A phenylalanine sits within reach on one strand of this target, a flat, greasy aromatic ring that a binder can cover. Around it lie a mostly nonpolar strand surface, a few polar loops and a lysine. The target is a Peptidase S24/S26A/S26B/S26C domain-containing protein from Verrucomicrobiota, and the binder is a nanobody. Every structure and every verdict below is computed, not measured, and any of them could be mistaken.

Target sequence: MDSTHSHPLLPILDQIPHQPGRTFLHQVESDQWKELGVRKQDRLLIEFRPLKEGDLALILHHGQAILTRYHHLPQTTFTPPSPLQPIRKDDAVLQGVVTCLVRTM
Starting binder, the first template: QVQLVESGGGLVQPGGSLRLSCVASGFTFSNSFINWFRQAPGKEREFVAGVDLRTGKTYYADSVKGRFTVSRDDAKNTVYLQMNSLKPEDTGVYYCKRYGYYGDAPLWGQGTQVTVSS

Predicted complex (target, then binder):
């Protein structure tokens, strides 16, 4: 399992536009997020920044990391892949927003 | 330094009990979500149980409900996993994982081996 301190993509981070502040790489470990275009073994660059409509957000819900689509209207929710129900903001701990996806072949 | 250290694993017979410890350092303990995961040989790592240390809410996988209990000792910066009525299917390496609330990267411990066998 990759860690952020020794991840092979760390030198590439200087070449990718990203928000100053906290970022980290998240390794995708299953195909459960395929509906969102994210596959097992993808690496996601996660940036902790204010949410915008349509952001792909990594959240904690009931102790689990879940990739979701953020919606501000009509009410603030995080929509996980089917068949899971939309998650209210009060039930989620934001880890950050996906700003880059790296897929190796 | 920021770290998590698991301990308390071992060999136990079916029906037995163990208590695992996850000792945290280098971050504010109460601003943490601490999970236990386990991984059996040849299988994917799976969620076991967790606690949101800000709210005190606990969460359990269906396979361990009623048998495992998460608790905490804030004075020792420690989260415990009490495992009762152990089954061979509970065998694996148990890891604790910490999630923060303010953009800090999640952190894994090194793992502790639990073996349930006759």

Residues are numbered sequentially along each chain as shown. That phenylalanine is the target's F24, and in the starting model the binder's A105 and P106, both in CDR3, cover it. Also in CDR3, Y99 lies against the target's L60 and Q95, Y101 rests on V93, and the backbone of G100 hydrogen-bonds to Q95. From CDR1, F33 touches the target's L60 and G63, while the side chain of N35 hydrogen-bonds to the backbone of G63. Y59 in CDR2 covers the target's H62. Two framework residues help: E44 forms a salt bridge with the target's K40, and F47 sits on Q64.

Each candidate below changes one binder residue in the current template. A candidate predicted to do better becomes the next template.

Is T28I likely to strengthen binding? The binder's T28, in CDR1, has no steady contact with the target. The replacement swaps a small polar side chain for a larger, nonpolar one.

Result: No, probably neutral. The template stays. I28 finds no steady partner on the target either, which probably explains why so little changes.

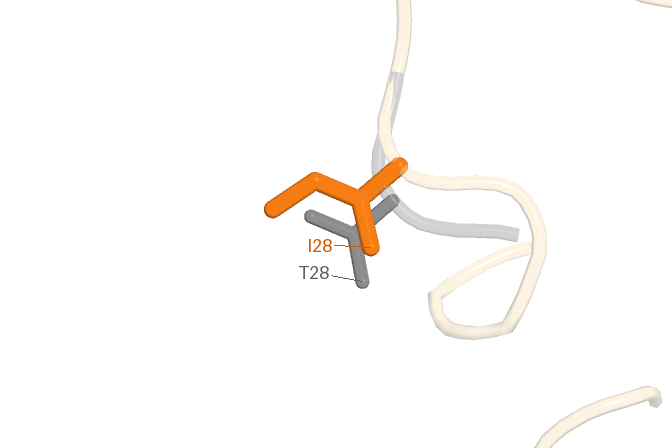
T28I in close-up, old side chain gray and new one orange, with no target residue (blue elsewhere) near enough to be drawn. These views use one predicted model apiece and draw its polar contacts as dashes; some don't hold up in repeat predictions, and the text doesn't count them.

Would Y101M help or hurt the interaction with the target? Y101, in CDR3, rests on the target's V93. Methionine gives up the aromatic ring but stays nonpolar and flexible.

Result: Neither, really, by the prediction. The template stays. M101 still covers V93, and a nonpolar chain probably suits that nonpolar neighbor about as well as the ring does.

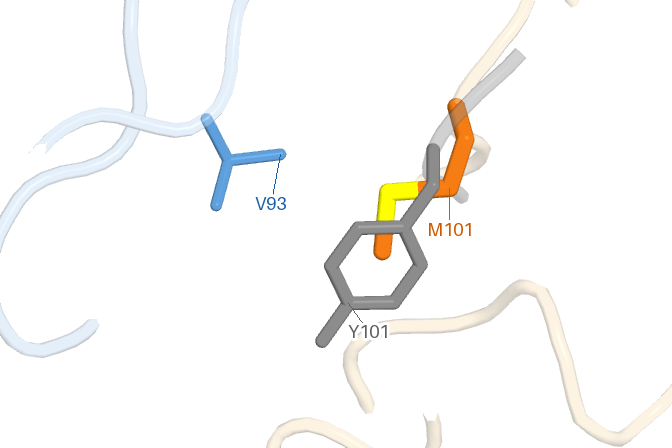
Y101M in close-up, with the target's V93.

How would binding to the target shift if the binder took on Y99W? Y99, in CDR3, lies against the target's L60 and Q95. Tryptophan is also aromatic, but larger.

Result: It would probably not shift, and the template stays. W99 keeps both partners and adds the target's L58 and A65. The wider contact brings no predicted gain; what matters may be that an aromatic ring is still there.

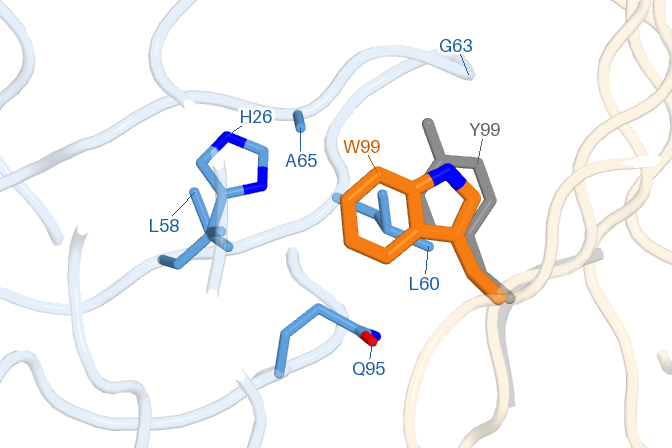
Y99W in close-up, with the target's H26, L58, L60, G63, A65 and Q95.

Is Y102T likely to strengthen binding? Y102, in CDR3, makes only slight contact with the target's R22 and F48. Threonine is much smaller and has no ring.

Result: No, probably neutral. The template stays. T102 grazes the same two target residues, so the large side chain was probably contributing little.

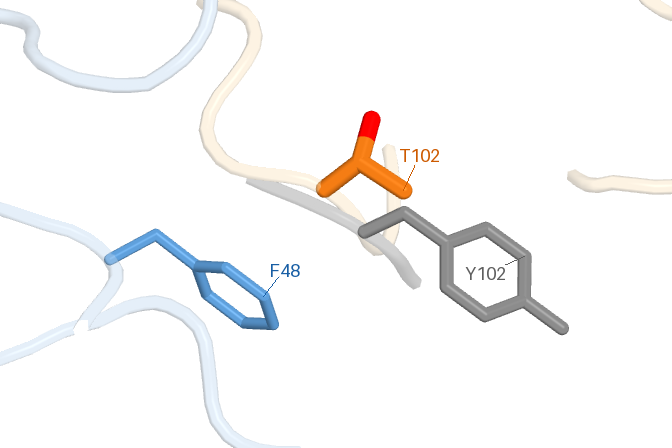
Y102T in close-up, with the target's F48.

Would A105W help or hurt the interaction with the target? A105, in CDR3, sits against the target's F24. The replacement puts one of the largest side chains where one of the smallest was.

Result: Hurt, and badly, according to the prediction. The template stays. The model finds no dependable placement for this candidate, so its contacts can't be read. Tryptophan is probably too bulky for the space beside F24.

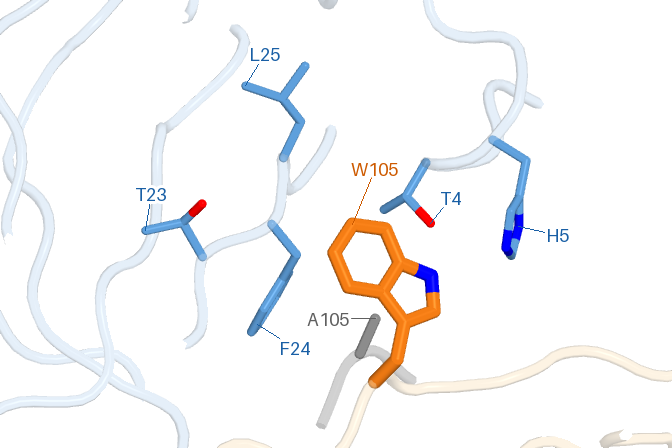
A105W laid onto the earlier design's pose, with the target's T4, H5, T23, F24 and L25.

How would binding to the target shift if the binder took on G103D? G103, in CDR3, has no side chain and only skims the target's R22, F24, F48 and Q95. Aspartate adds a side chain and a negative charge, with the positively charged R22 nearby.

Result: It would likely weaken, by a large margin, and the template stays. The binder's position on the target becomes uncertain. Any attraction to R22 evidently doesn't rescue it; the added side chain may simply need room that isn't there.

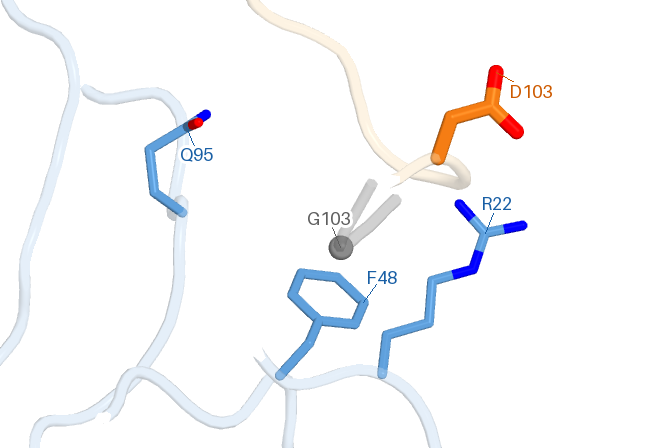
G103D laid onto the earlier design's pose, with the target's R22, F48 and Q95.

Is Y101W likely to strengthen binding? Y101 rests on the target's V93, as before. Tryptophan keeps the aromatic character and adds bulk.

Result: No, it probably weakens it, and severely. The template stays. No trustworthy arrangement of the complex emerges. Since the slimmer methionine was tolerated here, size is the likelier problem.

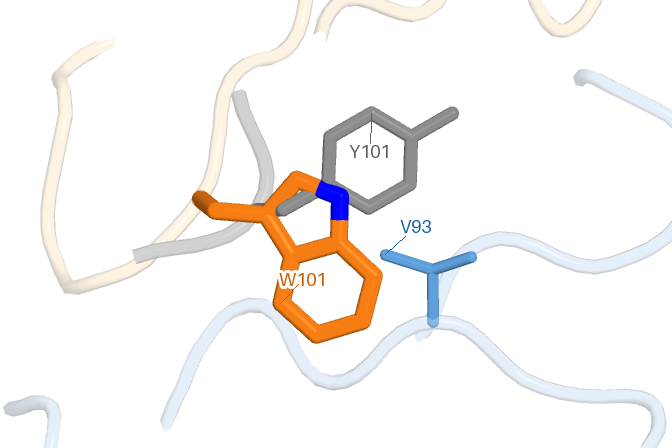
Y101W in close-up, with the target's V93.

Would Y101V help or hurt the interaction with the target? The same tyrosine, over the target's V93, now gives way to a short, branched, nonpolar side chain.

Result: Neither, really, as far as the model can tell. The template stays. V101 makes only light contact with the target's V93 and F48, yet the prediction holds level. A modest nonpolar side chain seems to be enough here.

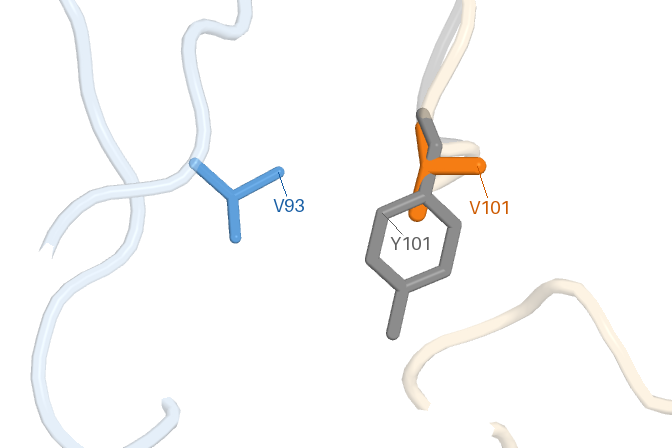
Y101V, with the old binder laid onto the new pose and the target's V93 drawn.

How would binding to the target shift if the binder took on N31D? N31, in CDR1, has no steady contact with the target. Aspartate is nearly the same size but carries a negative charge.

Result: It would probably strengthen, and clearly so. The candidate becomes the template, so D31 is carried forward. D31 has no steady contact either, so the contacts don't explain the gain. The new charge could act from a distance, but nothing in the model shows that.

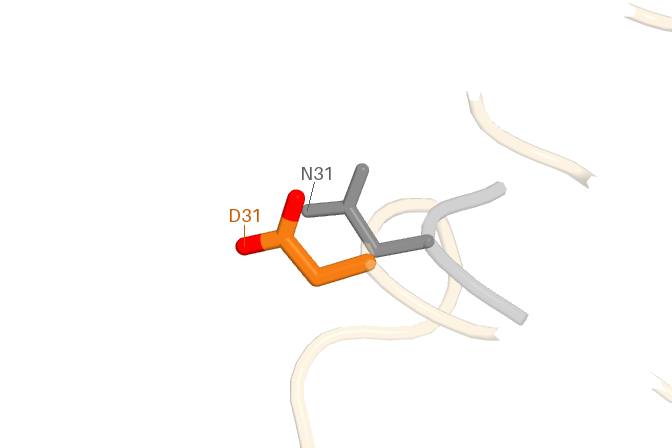
N31D in close-up, with no target residue near enough to be drawn.

Is P106V likely to strengthen binding? P106, in CDR3, covers the target's F24 alongside A105. Valine is similarly nonpolar and compact, but lacks proline's rigid ring.

Result: No, it probably weakens it, by a wide margin. The template, with D31, stays. The model can't place this candidate reliably. Because valine is nonpolar too, greasiness alone seems insufficient; the stiffness proline gives the loop may matter.

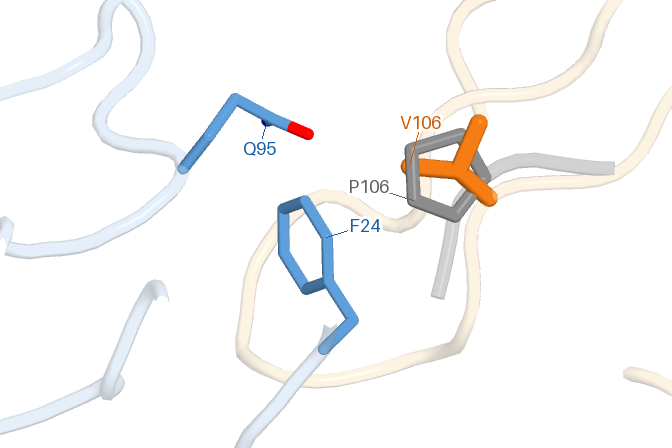
P106V laid onto the earlier design's pose, with the target's F24 and Q95.

Would Y99K help or hurt the interaction with the target? Y99 lies against the target's L60 and Q95. Lysine is long and flexible, with a positive charge in place of a ring.

Result: Hurt, and heavily, in the prediction. The template stays. The modelled complex loses its definition, leaving no contacts to trust. A charged chain is probably a poor match for nonpolar L60.

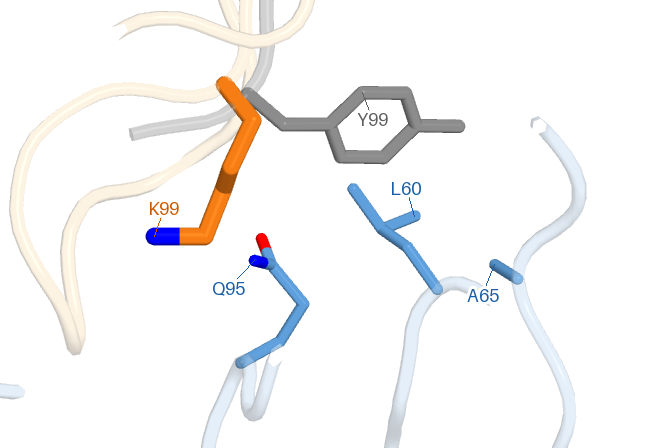
Y99K laid onto the earlier design's pose, with the target's L60, A65 and Q95.

How would binding to the target shift if the binder took on F33V? F33, in CDR1, touches the target's L60 and G63. Valine is nonpolar as well, but much smaller and not aromatic.

Result: It would probably strengthen, again clearly. The candidate becomes the template, which now carries both D31 and V33. V33 keeps L60 but gives up G63, so a count of its own contacts doesn't account for the gain. Perhaps the smaller side chain simply fits more comfortably.

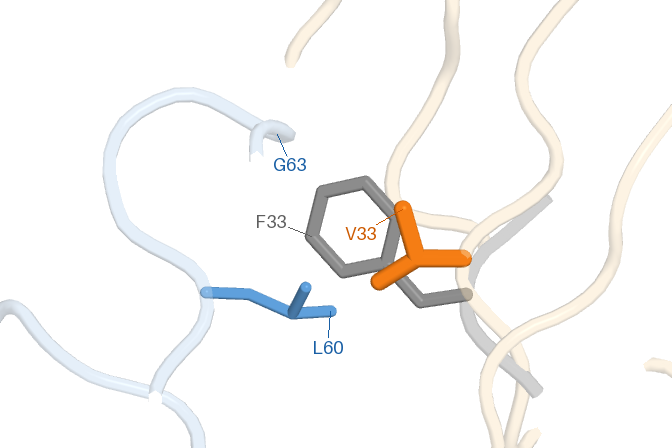
F33V in close-up, with the target's L60 and G63.

Is Y59T likely to strengthen binding? In the new template Y59, in CDR2, covers both H62 and G63 of the target. Threonine is small and has no ring.

Result: No, it probably weakens it, plainly though not drastically. The template stays. T59 still reaches H62 but loses G63, and elsewhere a hydrogen bond from the backbone of the binder's Y102 to the target's R22 disappears. The shorter side chain probably covers too little of the loop.

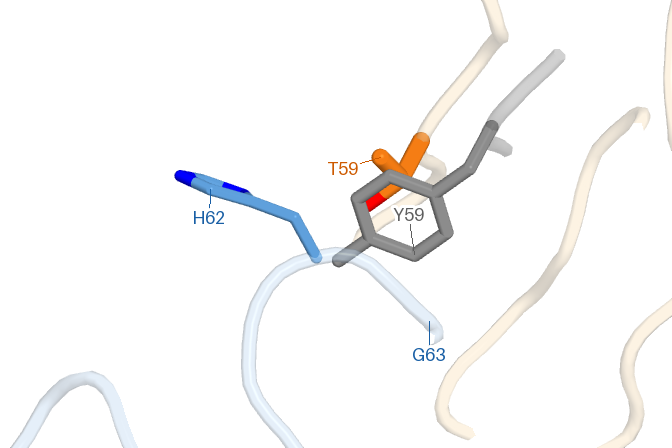
Y59T in close-up, with the target's H62 and G63.

Would G103D help or hurt the interaction with the target? This replacement returns, now on the template with D31 and V33. G103 still only skims the target's R22, F24, F48 and Q95.

Result: Hurt, and once more severely, by the prediction. The template stays. The model again can't settle how the binder sits. The two changes in CDR1 evidently don't make position 103 more forgiving, which fits a shortage of space.

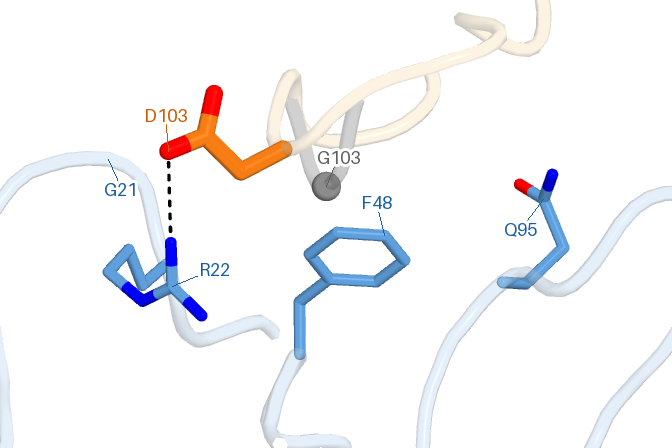
G103D on the newer template, with the target's G21, R22, F48 and Q95.

How would binding to the target shift if the binder took on G103Q? The same glycine now gains a longer side chain, polar but uncharged.

Result: It would likely weaken, by a large margin, and the template stays. Q103 does lie against the target's F48, but the hydrogen bond from the Y102 backbone to R22 is lost. With a charged and an uncharged side chain both failing, bulk is the likelier common fault.

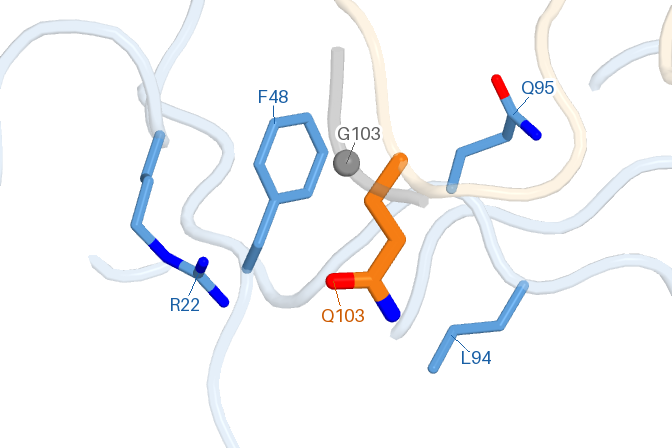
G103Q in close-up, with the target's R22, F48, L94 and Q95.

Is P106D likely to strengthen binding? P106 still covers the target's F24. Aspartate brings a negative charge and, like valine, no rigid ring.

Result: No, it probably weakens it, and greatly. The template stays. No believable pose comes out of the model. A charge facing the nonpolar F24 is unfavorable, and the loss of proline may add to the harm.

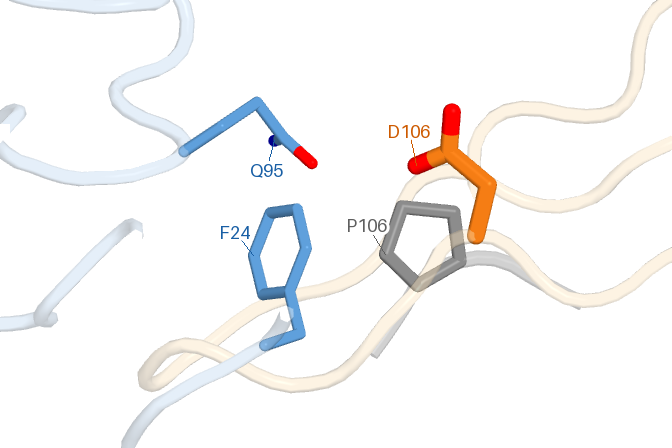
P106D laid onto the earlier design's pose, with the target's F24 and Q95.

Would Y101N help or hurt the interaction with the target? Y101 remains over the target's V93. Asparagine is small and strongly polar.

Result: Hurt, badly, in the model's estimate. The template stays. The predicted complex is too uncertain to yield contacts. Valine, also small, was tolerated here, so polarity against V93 is the more likely trouble.

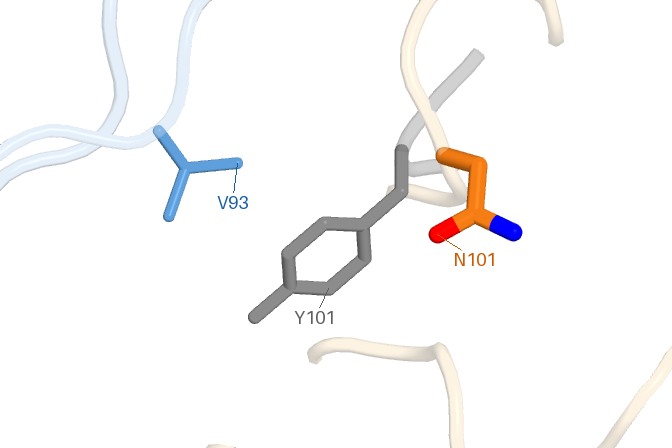
Y101N in close-up, with the target's V93.

How would binding to the target shift if the binder took on Y99L? In this template Y99 touches the target's L60, A65 and Q95. Leucine is nonpolar but has no aromatic ring.

Result: It would likely weaken, by a large margin, and the template stays. The model no longer places the binder with confidence. Tryptophan held level here while leucine and lysine fail, which suggests that the ring itself is needed.

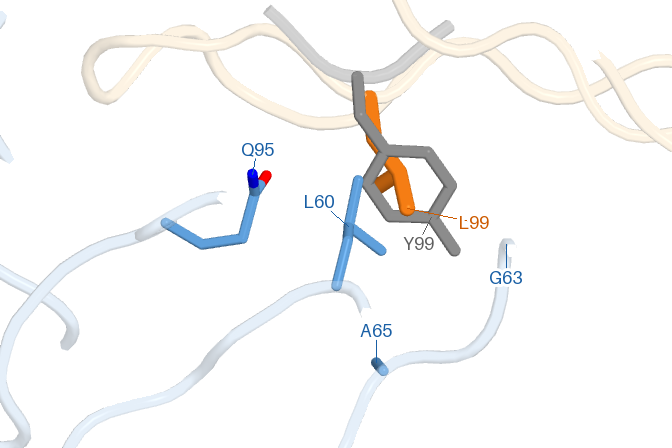
Y99L in close-up, with the target's L60, G63, A65 and Q95.

The overall best is therefore the template carrying N31D/F33V, predicted to bind far better than the starting design, with moderate confidence in its modelled interface.

Final binder: QVQLVESGGGLVQPGGSLRLSCVASGFTFSDSVINWFRQAPGKEREFVAGVDLRTGKTYYADSVKGRFTVSRDDAKNTVYLQMNSLKPEDTGVYYCKRYGYYGDAPLWGQGTQVTVSS

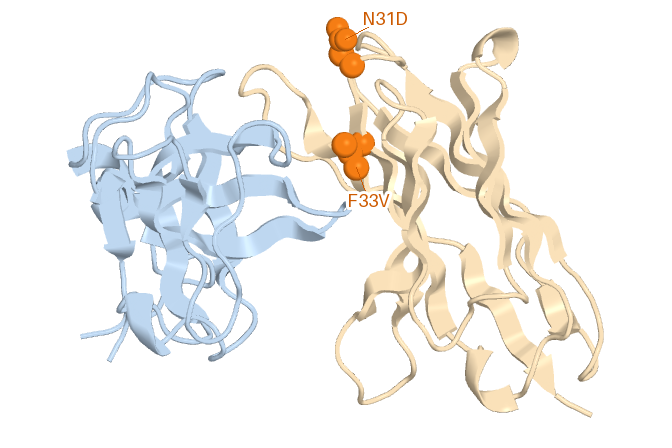
The whole final complex, target pale blue and binder pale orange, with the side chains that differ from the start as orange spheres.

What does this target want from a binder? The predictions favor a CDR3 that lies closely over its strands. Position 99 needs an aromatic ring, tyrosine or tryptophan, against the target's L60, A65 and Q95. Position 101, over V93, accepts tyrosine, methionine or valine; avoid asparagine's polarity and tryptophan's bulk. Position 103 is best left as glycine, since both side chains tried there fail. Beside F24, keep 105 small, as tryptophan is far too much, and keep proline at 106, where neither valine nor aspartate substitutes.

Outside CDR3, tyrosine at 59 is favored over threonine for covering H62 and G63. Valine at 33 is favored over phenylalanine, though it was judged only with D31 already present. Aspartate at 31 is favored for reasons the contacts don't reveal. Positions 28 and 102 tolerate the one change tried at each, at least in the starting design. N35, E44, F47 and G100 were never varied, so their contacts with G63, K40, Q64 and Q95 are sensible to keep, but their importance remains untested.